The target was mitochondrial alpha-ketoglutarate-dependent dioxygenase alkB homolog 7, from Pancrustacea.

Target sequence: MTVIEDFLNEDEERSLHEEVEPYMRRLRYEFDHWDDAIHGYRETERLHWNTQNASILQRVRDVAFPPGTPQLSLVHVLDLAKEGVIKPHIDSVRFCGNTIAGLSLLSDSVMRLIHEKNREQVVDILLKRRSLYIMRNTARYEFTHEILGNAHSKFGDQIIPRGRRISVICRNEPDTTTETK

Starting nanobody, numbered sequentially: QVQLVESGGSLVQPGGSLRLSCAASGRIPKNAVMGWFRQAPGKEREFVAAIRLSTGITNYADSAKGRFTLSRDNTKNTVYLQMNSLKPDDTAVYYCAALRFYFDADLEERIKYWGQGTQVTVSS

In silico complex, binder last:
């Protein structure tokens, strides 16, 4: 798993935030309504972005996906409230491929990876504000991942305050064994 | 508060066709996945097919490929499973399920919303 700090500058973060915020503000935060693994969130998927943000997202895709990789065109926007949490999970293998690339907006956070077969293998990853994470292969398929809630947000011995966090996530198409055209 | 109601299960001869429906009531996220699982007598429940509501992209189990077609009608919050060339091995209770796009890979334990099932019997 890779983290590229300062992938966005302040203007680029503001540009992404300003484009998504009108749509996010109209959504309610979900707590224990739809899903047991994620609480205090709201989300959407977007195909069309303004020229500046489309360029930013193309930079993400160029870094994260090898040439010729079939990519999912919809970009996932997930808004996690200050009190919200993402519990350990693995993303859908039926609908998502081996690479998840996420931008972190508004807040630092700690992502915790735990290996499914060897639960003693725990890795904490610091996701700085305006960084890009790229999760692929073993980290994508053999580890659960979570975003720690503010009450538990530490990296080593350092407290990492976690506020409202928006992630902007690009994914590639799943492996071809089950797709219908 | 989502409720899923299946319909269309019936007795049919081998080689016949059936169309199952699953209507969802309540609020369904745009990025939700709806799908079908089935359970034959004495067997574990198995995945049949699923569709991502926002895109229409489908995923089929090997046993369903080429014979079953999953489609959606977002104006009615309904998905349809068209089953053709039915075989006795397709006899099962068919369950509709709804899940978030992120949760996958043997997600049956995490699926919160299930229908009550509709019986499909393929027999001469």
């Amino acid at each position: 798993m890779t983290v590229i700090e300062d992938f966005l500058n302040e203007d680029e973060e503001r540009s992404l935030h300003e484009e998504v915020e009108p749509y996010m503000r109209r959504l309610r935060y979900e707590f224990d309504h739809w899903d047991d693994a994620i609480h205090g969130y709201r989300e959407t998927e977007r195909l069309h972005w303004n020229t500046q943000n489309a360029s930013i997202l193309q930079r993400v895709r160029d870094v994260a996906f090898p040439p010729g990789t079939p990519q999912l065109s919809l970009v996932h926007v997930l808004d996690l409230a200050k009190e919200g949490v993402i519990k350990p999970h693995i993303d859908s293998v039926r609908f998502c491929g081996n690479t998840i690339a996420g931008l972190s907006l508004l807040s630092d956070s700690v992502m915790r990876l735990i290996h499914e077969k060897n639960r003693e293998q725990v890795v904490d990853i610091l996701l700085k504000r305006r960084s890009l994470y790229i999760m692929r292969n073993t980290a994508r398929y053999e580890f659960t991942h979570e975003i720690l809630g503010n009450a538990h947000s530490k990296f080593g011995d350092q407290i990492i305050p976690r506020g409202r966090r928006i992630s902007v996530i690009c994914r590639n198409e799943p492996d071809t064994t089950t797709e219908t055209k | 508060q989502v409720q899923l109601v299946e319909s269309g299960g019936s007795l049919v001869q081998p080689g016949g066709s059936l169309r199952l429906s699953c209507a969802a009531s309540g609020r369904i996220p745009k990025n939700a996945v709806m799908g079908w699982f089935r359970q034959a007598p004495g067997k574990e429940r198995e995945f049949v097919a699923a569709i991502r509501l926002s895109t229409g992209i489908t995923n089929y189990a090997d046993s369903a490929k080429g014979r079953f077609t999953l489609s959606r009608d977002n104006t009615k919050n309904t998905v349809y499973l068209q089953m053709n060339s039915l075989k006795p091995d397709d006899t099962a209770v068919y369950y509709c399920a709804a899940l978030r796009f992120y949760f996958d890979a043997d997600l049956e334990e995490r699926i919160k919303y299930w229908g009550q099932g509709t019986q499909v019997t393929v027999s001469s």

All structures and outcomes here were computed, and none was tested experimentally.

## Mutant 1: positions 54, 59, 100 and 102

This mutant had isoleucine in place of Ser54, histidine in place of Asn59, lysine in place of Arg100 and arginine in place of Tyr102. On the target, Ser54 had hydrogen-bonded to Glu45, Asn59 to the Arg94 backbone and Tyr102 to Glu43, while Arg100 had formed salt bridges with Asp35 and Glu43. With these mutations applied, predicted binding was greatly reduced. No reliable pose emerged, perhaps because so many polar contacts were disturbed at once.

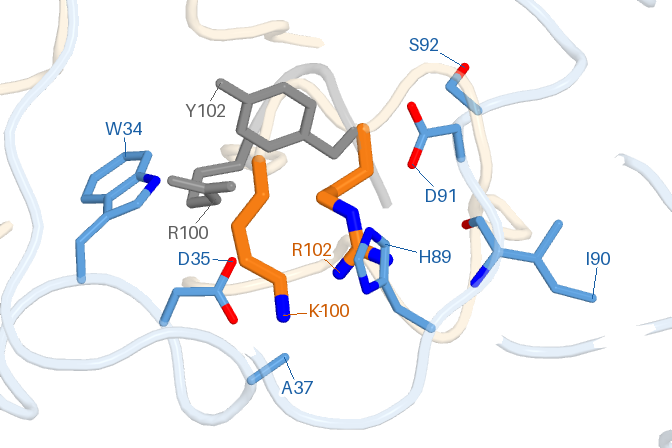
Arginine in place of Tyr102 and lysine in place of Arg100, overlaid on the parent pose near the target's Trp34, Asp35 and Ser92 (old side chains gray, new orange, target blue). Here and below, any dashes link polar atoms that lie close in one sampled model; some don't hold up in repeat predictions, and the text doesn't count them.

## Mutant 2: positions 99 and 102 to 104

CDR3 received isoleucine in place of Leu99, proline in place of Tyr102, leucine in place of Phe103 and asparagine in place of Asp104. Tyr102 had contacted the target's Glu43, His76, Ser92 and Arg171, and Phe103 its His89; the other two had made only glancing contact. The outcome was a predicted gain in binding, and this became the parent sequence.

Pro102 lost the Glu43 hydrogen bond but kept the backbone bond to Ser92 and lay against the target's His76, Asp91 and Arg171. Leu103 added the target's Ala37, and Asn104 made a backbone hydrogen bond with its Ile90. Proline may have stiffened the loop, though no mutation could be credited individually.

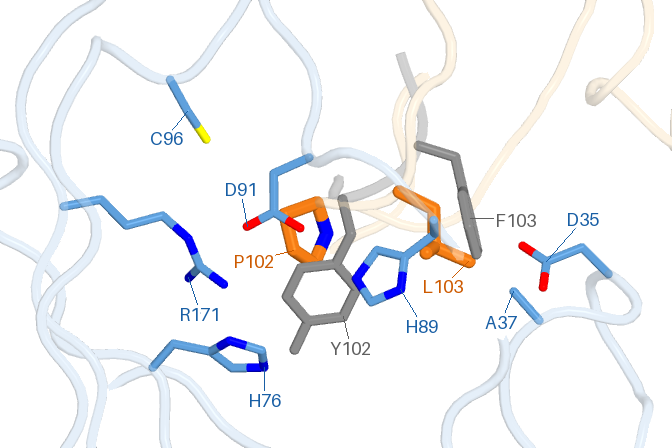
Proline in place of Tyr102 and leucine in place of Phe103, near the target's Ala37, His89, Asp91 and Arg171.

## Mutant 3: position 110

Tyrosine went in place of CDR3's Arg110, which had hydrogen-bonded to the backbone of the target's Pro88. All told, the mutant was predicted to bind about as before. Tyr110 only brushed Pro88, so that bond seemed dispensable.

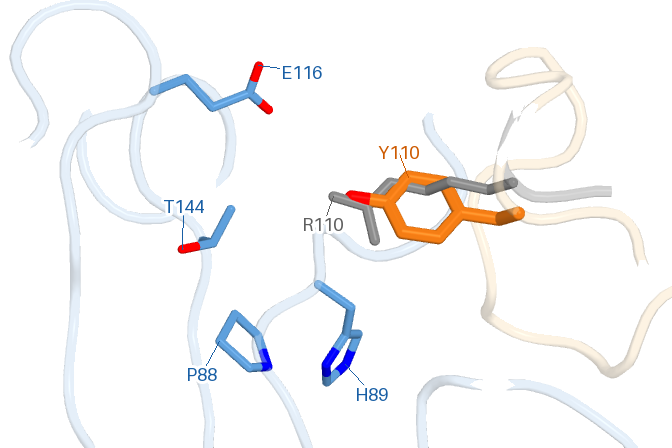
Tyrosine in place of Arg110, near the target's Pro88 and His89.

## Mutant 4: position 28

Leucine went in place of CDR1's Ile28, which had rested against the target's Trp34. When it came to modelled binding, things stayed about where they were. Leu28 met the same ring, with minor contact changes elsewhere, suggesting that either aliphatic shape served.

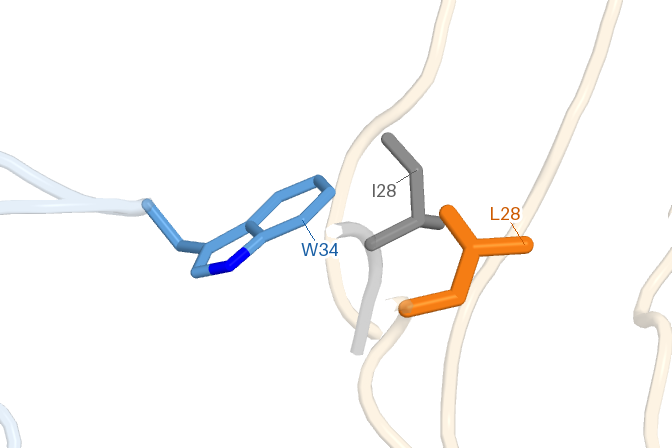
Leucine in place of Ile28, beside the target's Trp34.

## Mutant 5: position 51

This mutant had leucine in place of CDR2's Ile51, which had grazed the target's Phe95. Relative to the parent sequence, the predicted interaction was neither stronger nor weaker. Leu51 was equally peripheral, which probably explained the indifference.

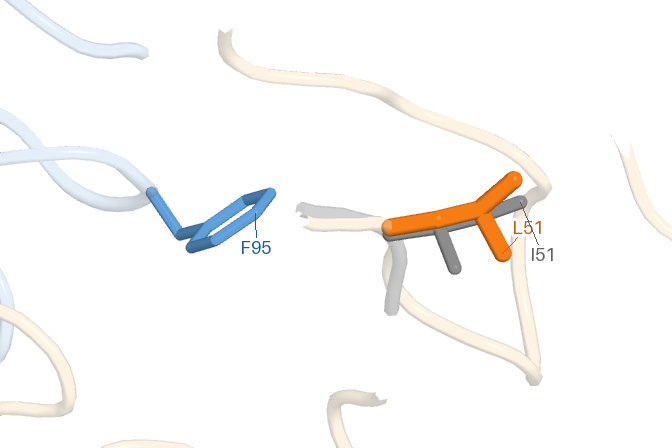
Leucine in place of Ile51, near the target's Phe95.

## Mutant 6: position 50

Isoleucine went in place of CDR2's Ala50, which had sat against the target's Phe95. With this mutation applied, predicted binding fell sharply. The complex could not be modelled with confidence; the branched side chain probably took up room the ring needed.

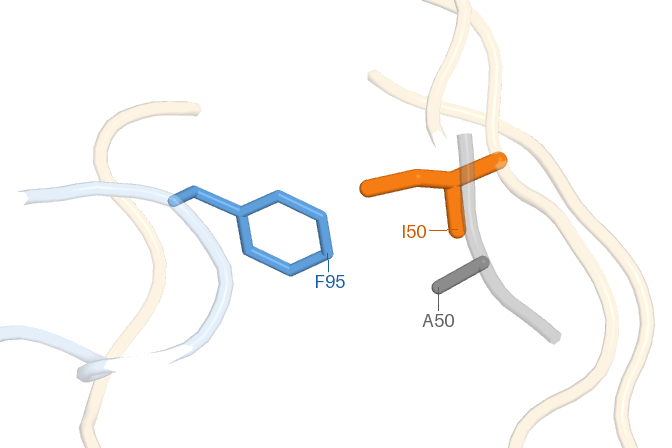
Isoleucine in place of Ala50, beside the target's Phe95.

## Mutant 7: position 52

Glutamate went in place of CDR2's Arg52, which had formed a salt bridge with the target's Glu45 and lain against its Phe95. The outcome was a large predicted loss of binding. No dependable pose was found, plausibly because attraction to Glu45 had turned into repulsion.

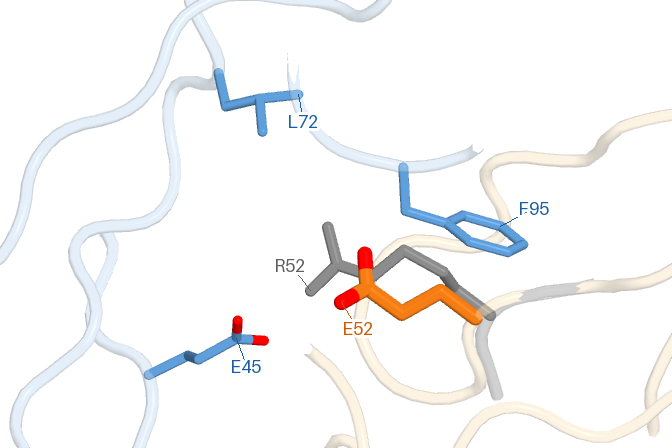
Glutamate in place of Arg52, near the target's Glu45 and Phe95.

## Mutant 8: position 33

This mutant had phenylalanine in place of CDR1's Val33, another neighbor of the target's Phe95. All told, it was predicted to bind more weakly. Phe33 still touched Phe95, but the binder's Ile57 no longer did, suggesting that the extra bulk disturbed the fit around the ring.

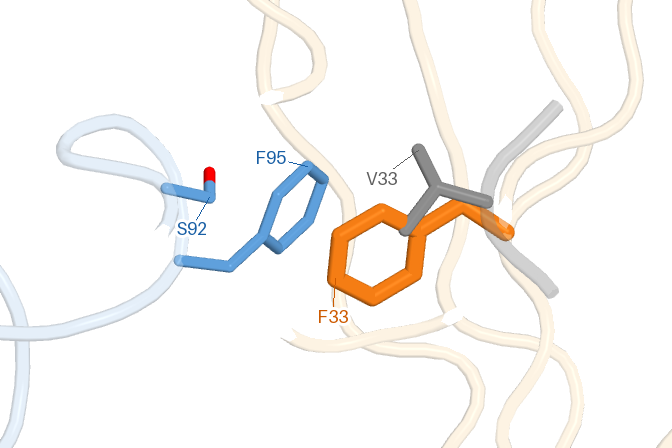
Phenylalanine in place of Val33, near the target's Ser92 and Phe95.

## Mutant 9: position 103

Isoleucine went in place of Leu103, which had touched the target's Ala37 and His89. As for predicted binding, it stayed roughly level. Ile103 kept only His89, so the Ala37 contact apparently mattered little.

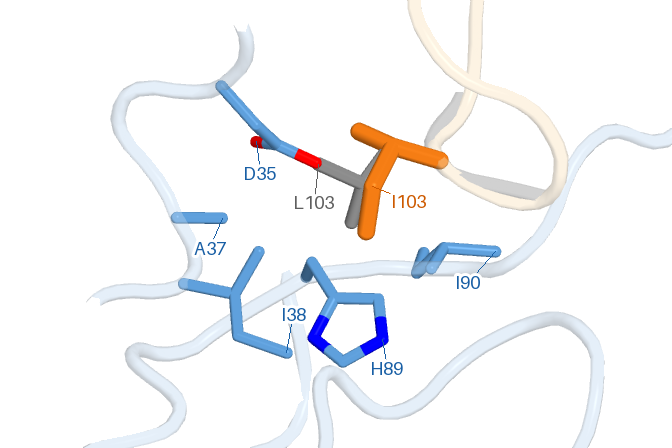
Isoleucine in place of Leu103, near the target's Ala37 and His89.

## Mutant 10: position 99

Histidine went in place of Ile99, which had only skimmed the target's Trp34. Relative to the parent sequence, the predicted interaction was stronger, and the mutation was carried forward. His99 also just skimmed Trp34, and the binder's Arg100 lost some packing against the target's Glu43, so the contacts did not explain the gain.

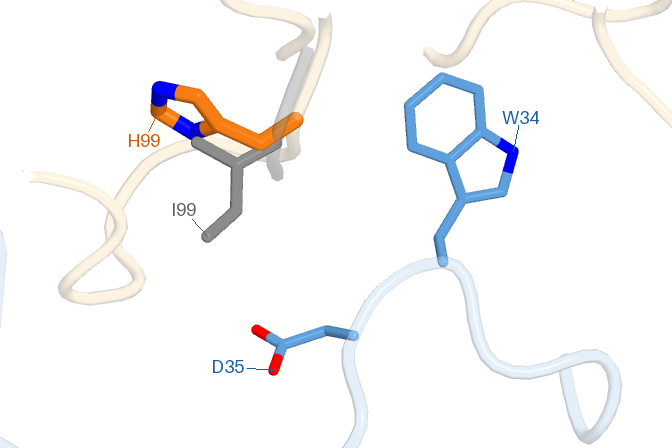
Histidine in place of Ile99, near the target's Trp34 and Asp35.

## Mutant 11: position 52

This mutant had isoleucine in place of Arg52, the partner of the target's Glu45 and Phe95. With this mutation applied, predicted binding was reduced. Ile52 kept the Phe95 contact but could not form the salt bridge. Together with the larger drop for glutamate, this suggested that the positive charge mattered.

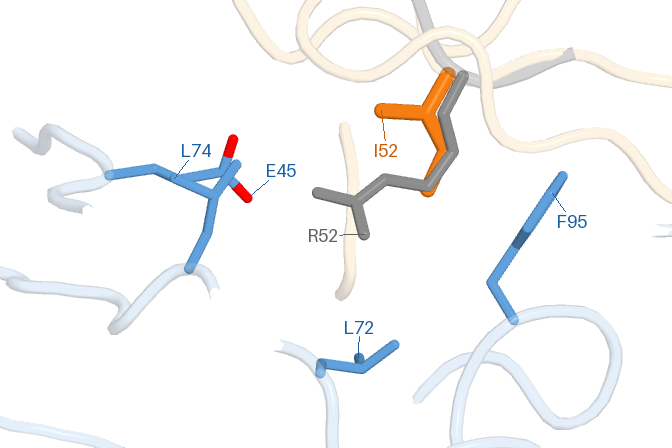
Isoleucine in place of Arg52, near the target's Glu45 and Phe95.

## Mutant 12: position 33

Glutamate went in place of Val33, which had nestled against the target's Phe95. The outcome was a severe loss of predicted binding. No credible pose remained, probably because burying a carboxylate against an aromatic ring is costly. Given the phenylalanine result, the position seemed to need something both compact and nonpolar.

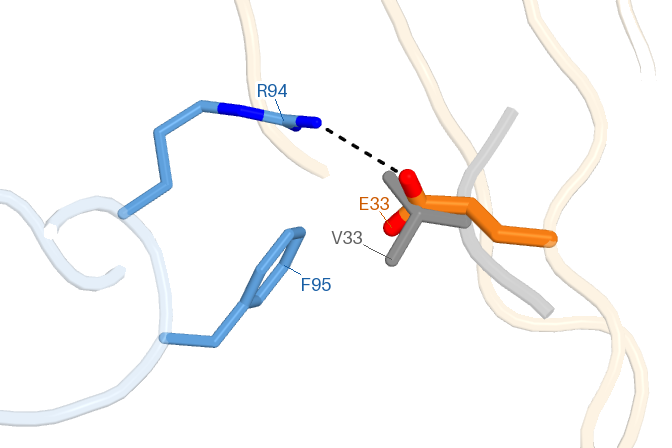
Glutamate in place of Val33, near the target's Arg94 and Phe95.

## Mutant 13: positions 31, 55, 58 and 103

This mutant had glutamine in place of Asn31, alanine in place of Thr55, isoleucine in place of Thr58 and phenylalanine in place of Leu103. On the target, Asn31 had hydrogen-bonded to Glu43, Thr55 had touched Leu74, Thr58 had grazed Phe95, and Leu103 had by then settled against Asp35. All told, the mutant was predicted to bind more weakly.

Gln31 lost the hydrogen bond and Ala55 hardly reached Leu74, while Phe103 spread across the target's Asp35, Ala37, Ile38, Ile86 and His89. The losses may have outweighed the added packing, but the effects could not be separated.

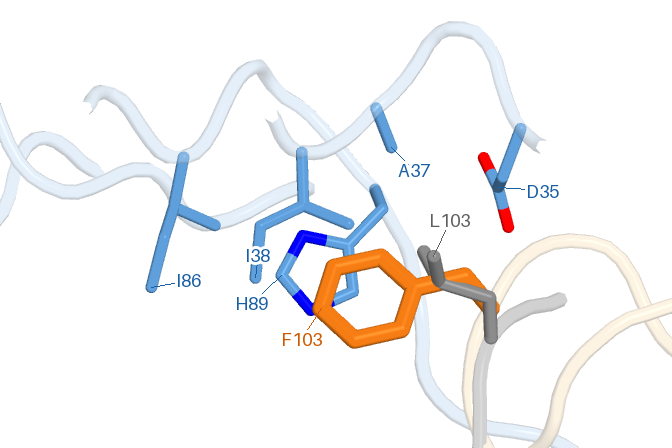
Phenylalanine in place of Leu103, among the target's Asp35, Ala37, Ile38, Ile86 and His89.

## Mutant 14: position 57

Arginine went in place of CDR2's Ile57, which had leaned on the target's Phe95. When it came to predicted binding, it got better, and this became the parent sequence. Arg57 kept the Phe95 contact and added a salt bridge with the target's Glu173. Arginine likely suited the spot because its long stem can cover a ring while its tip reaches an acid.

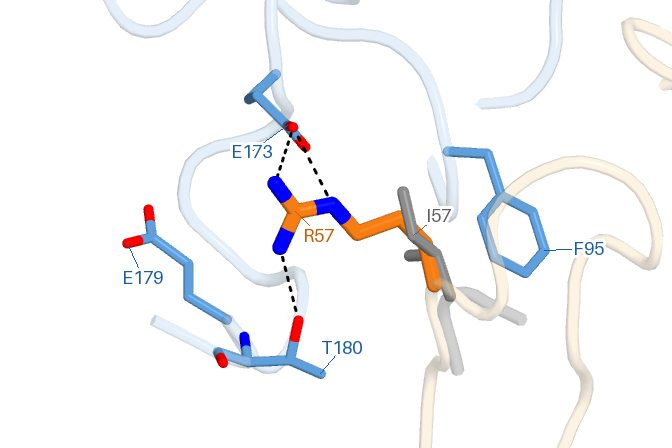
Arginine in place of Ile57, near the target's Phe95 and Glu173.

## Mutant 15: position 110

Tyrosine again went in place of Arg110, which in this parent sequence only brushed the target's Ala37 and Pro88. Relative to that parent, the predicted interaction was much weaker. The pose shifted: Tyr110 met the target's Ser92 and Phe95, and the binder's Asn31 lost its side-chain contacts with the target's Glu43 and Glu45. Since the mutation had been neutral before His99 and Arg57 arrived, its effect apparently depended on the background.

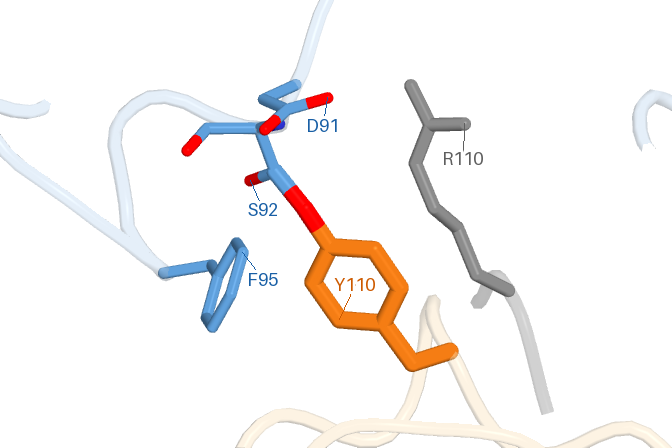
Tyrosine in place of Arg110, with the parent overlaid on the new pose, near the target's Asp91, Ser92 and Phe95.

## Mutant 16: position 30

This mutant had arginine in place of CDR1's Lys30, which had lightly touched the target's Thr44 and Glu45. With this mutation applied, predicted binding was essentially maintained. Arg30 offered the same charge and the same marginal contacts, so probably little had changed.

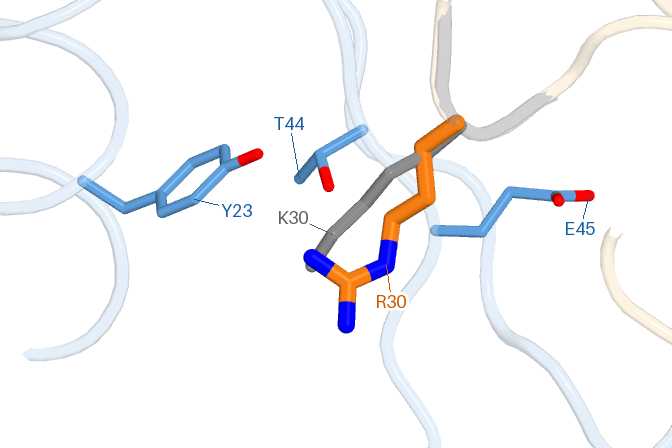
Arginine in place of Lys30, near the target's Thr44 and Glu45.

## Mutant 17: position 59

Leucine went in place of CDR2's Asn59, which had touched the target's Arg94 and Phe95 and hydrogen-bonded to the Arg94 backbone. The outcome was a predicted loss of binding. Leu59 kept both packing contacts but had no amide for the hydrogen bond, the likely cause.

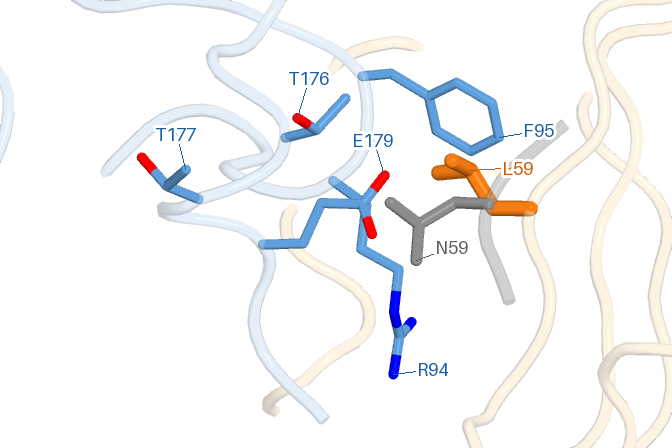
Leucine in place of Asn59, near the target's Arg94 and Phe95.

## What the predictions favored

The best design was mutant 14, predicted to bind far better than the starting nanobody, with a confidently modelled interface. It had accumulated Arg57, His99, Pro102, Leu103 and Asn104.

Final sequence: QVQLVESGGSLVQPGGSLRLSCAASGRIPKNAVMGWFRQAPGKEREFVAAIRLSTGRTNYADSAKGRFTLSRDNTKNTVYLQMNSLKPDDTAVYYCAAHRFPLNADLEERIKYWGQGTQVTVSS

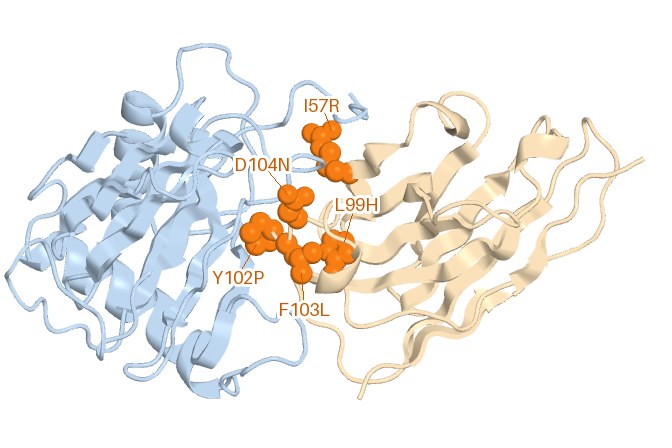
The final complex, with the target pale blue, the binder pale orange and side chains differing from the start as orange spheres.

The modelled interface centered on two aromatic target residues. Trp34 was surrounded by the binder's Val2, Pro29, Ala98, Arg100 and Tyr113, and Phe95 by its Val33, Ala50, Arg52, Arg57, Asn59 and Phe101. Close to Phe95, the predictions favored small nonpolar side chains at binder positions 33 and 50.

They also favored positive charges facing the target's acids: Arg52 with Glu45, Arg57 with Glu173, and Arg100 with Asp35 and Glu43, although Arg100 was never mutated alone. Asn59 was preferred to leucine beside the backbone of the target's Arg94, and the binder's position 102 kept its backbone bond to the target's Ser92 as either tyrosine or proline. Histidine was favored over isoleucine at 99, for unclear reasons, while binder positions 28, 30, 51 and 103 tolerated conservative mutations.

The predictions argued against extra bulk at 33 or 50, an acid at 33 or 52, and giving up a salt bridge or hydrogen bond at 52 or 59 for hydrophobic packing alone. Tyrosine at 110 was also best avoided, despite having looked harmless in an earlier parent sequence.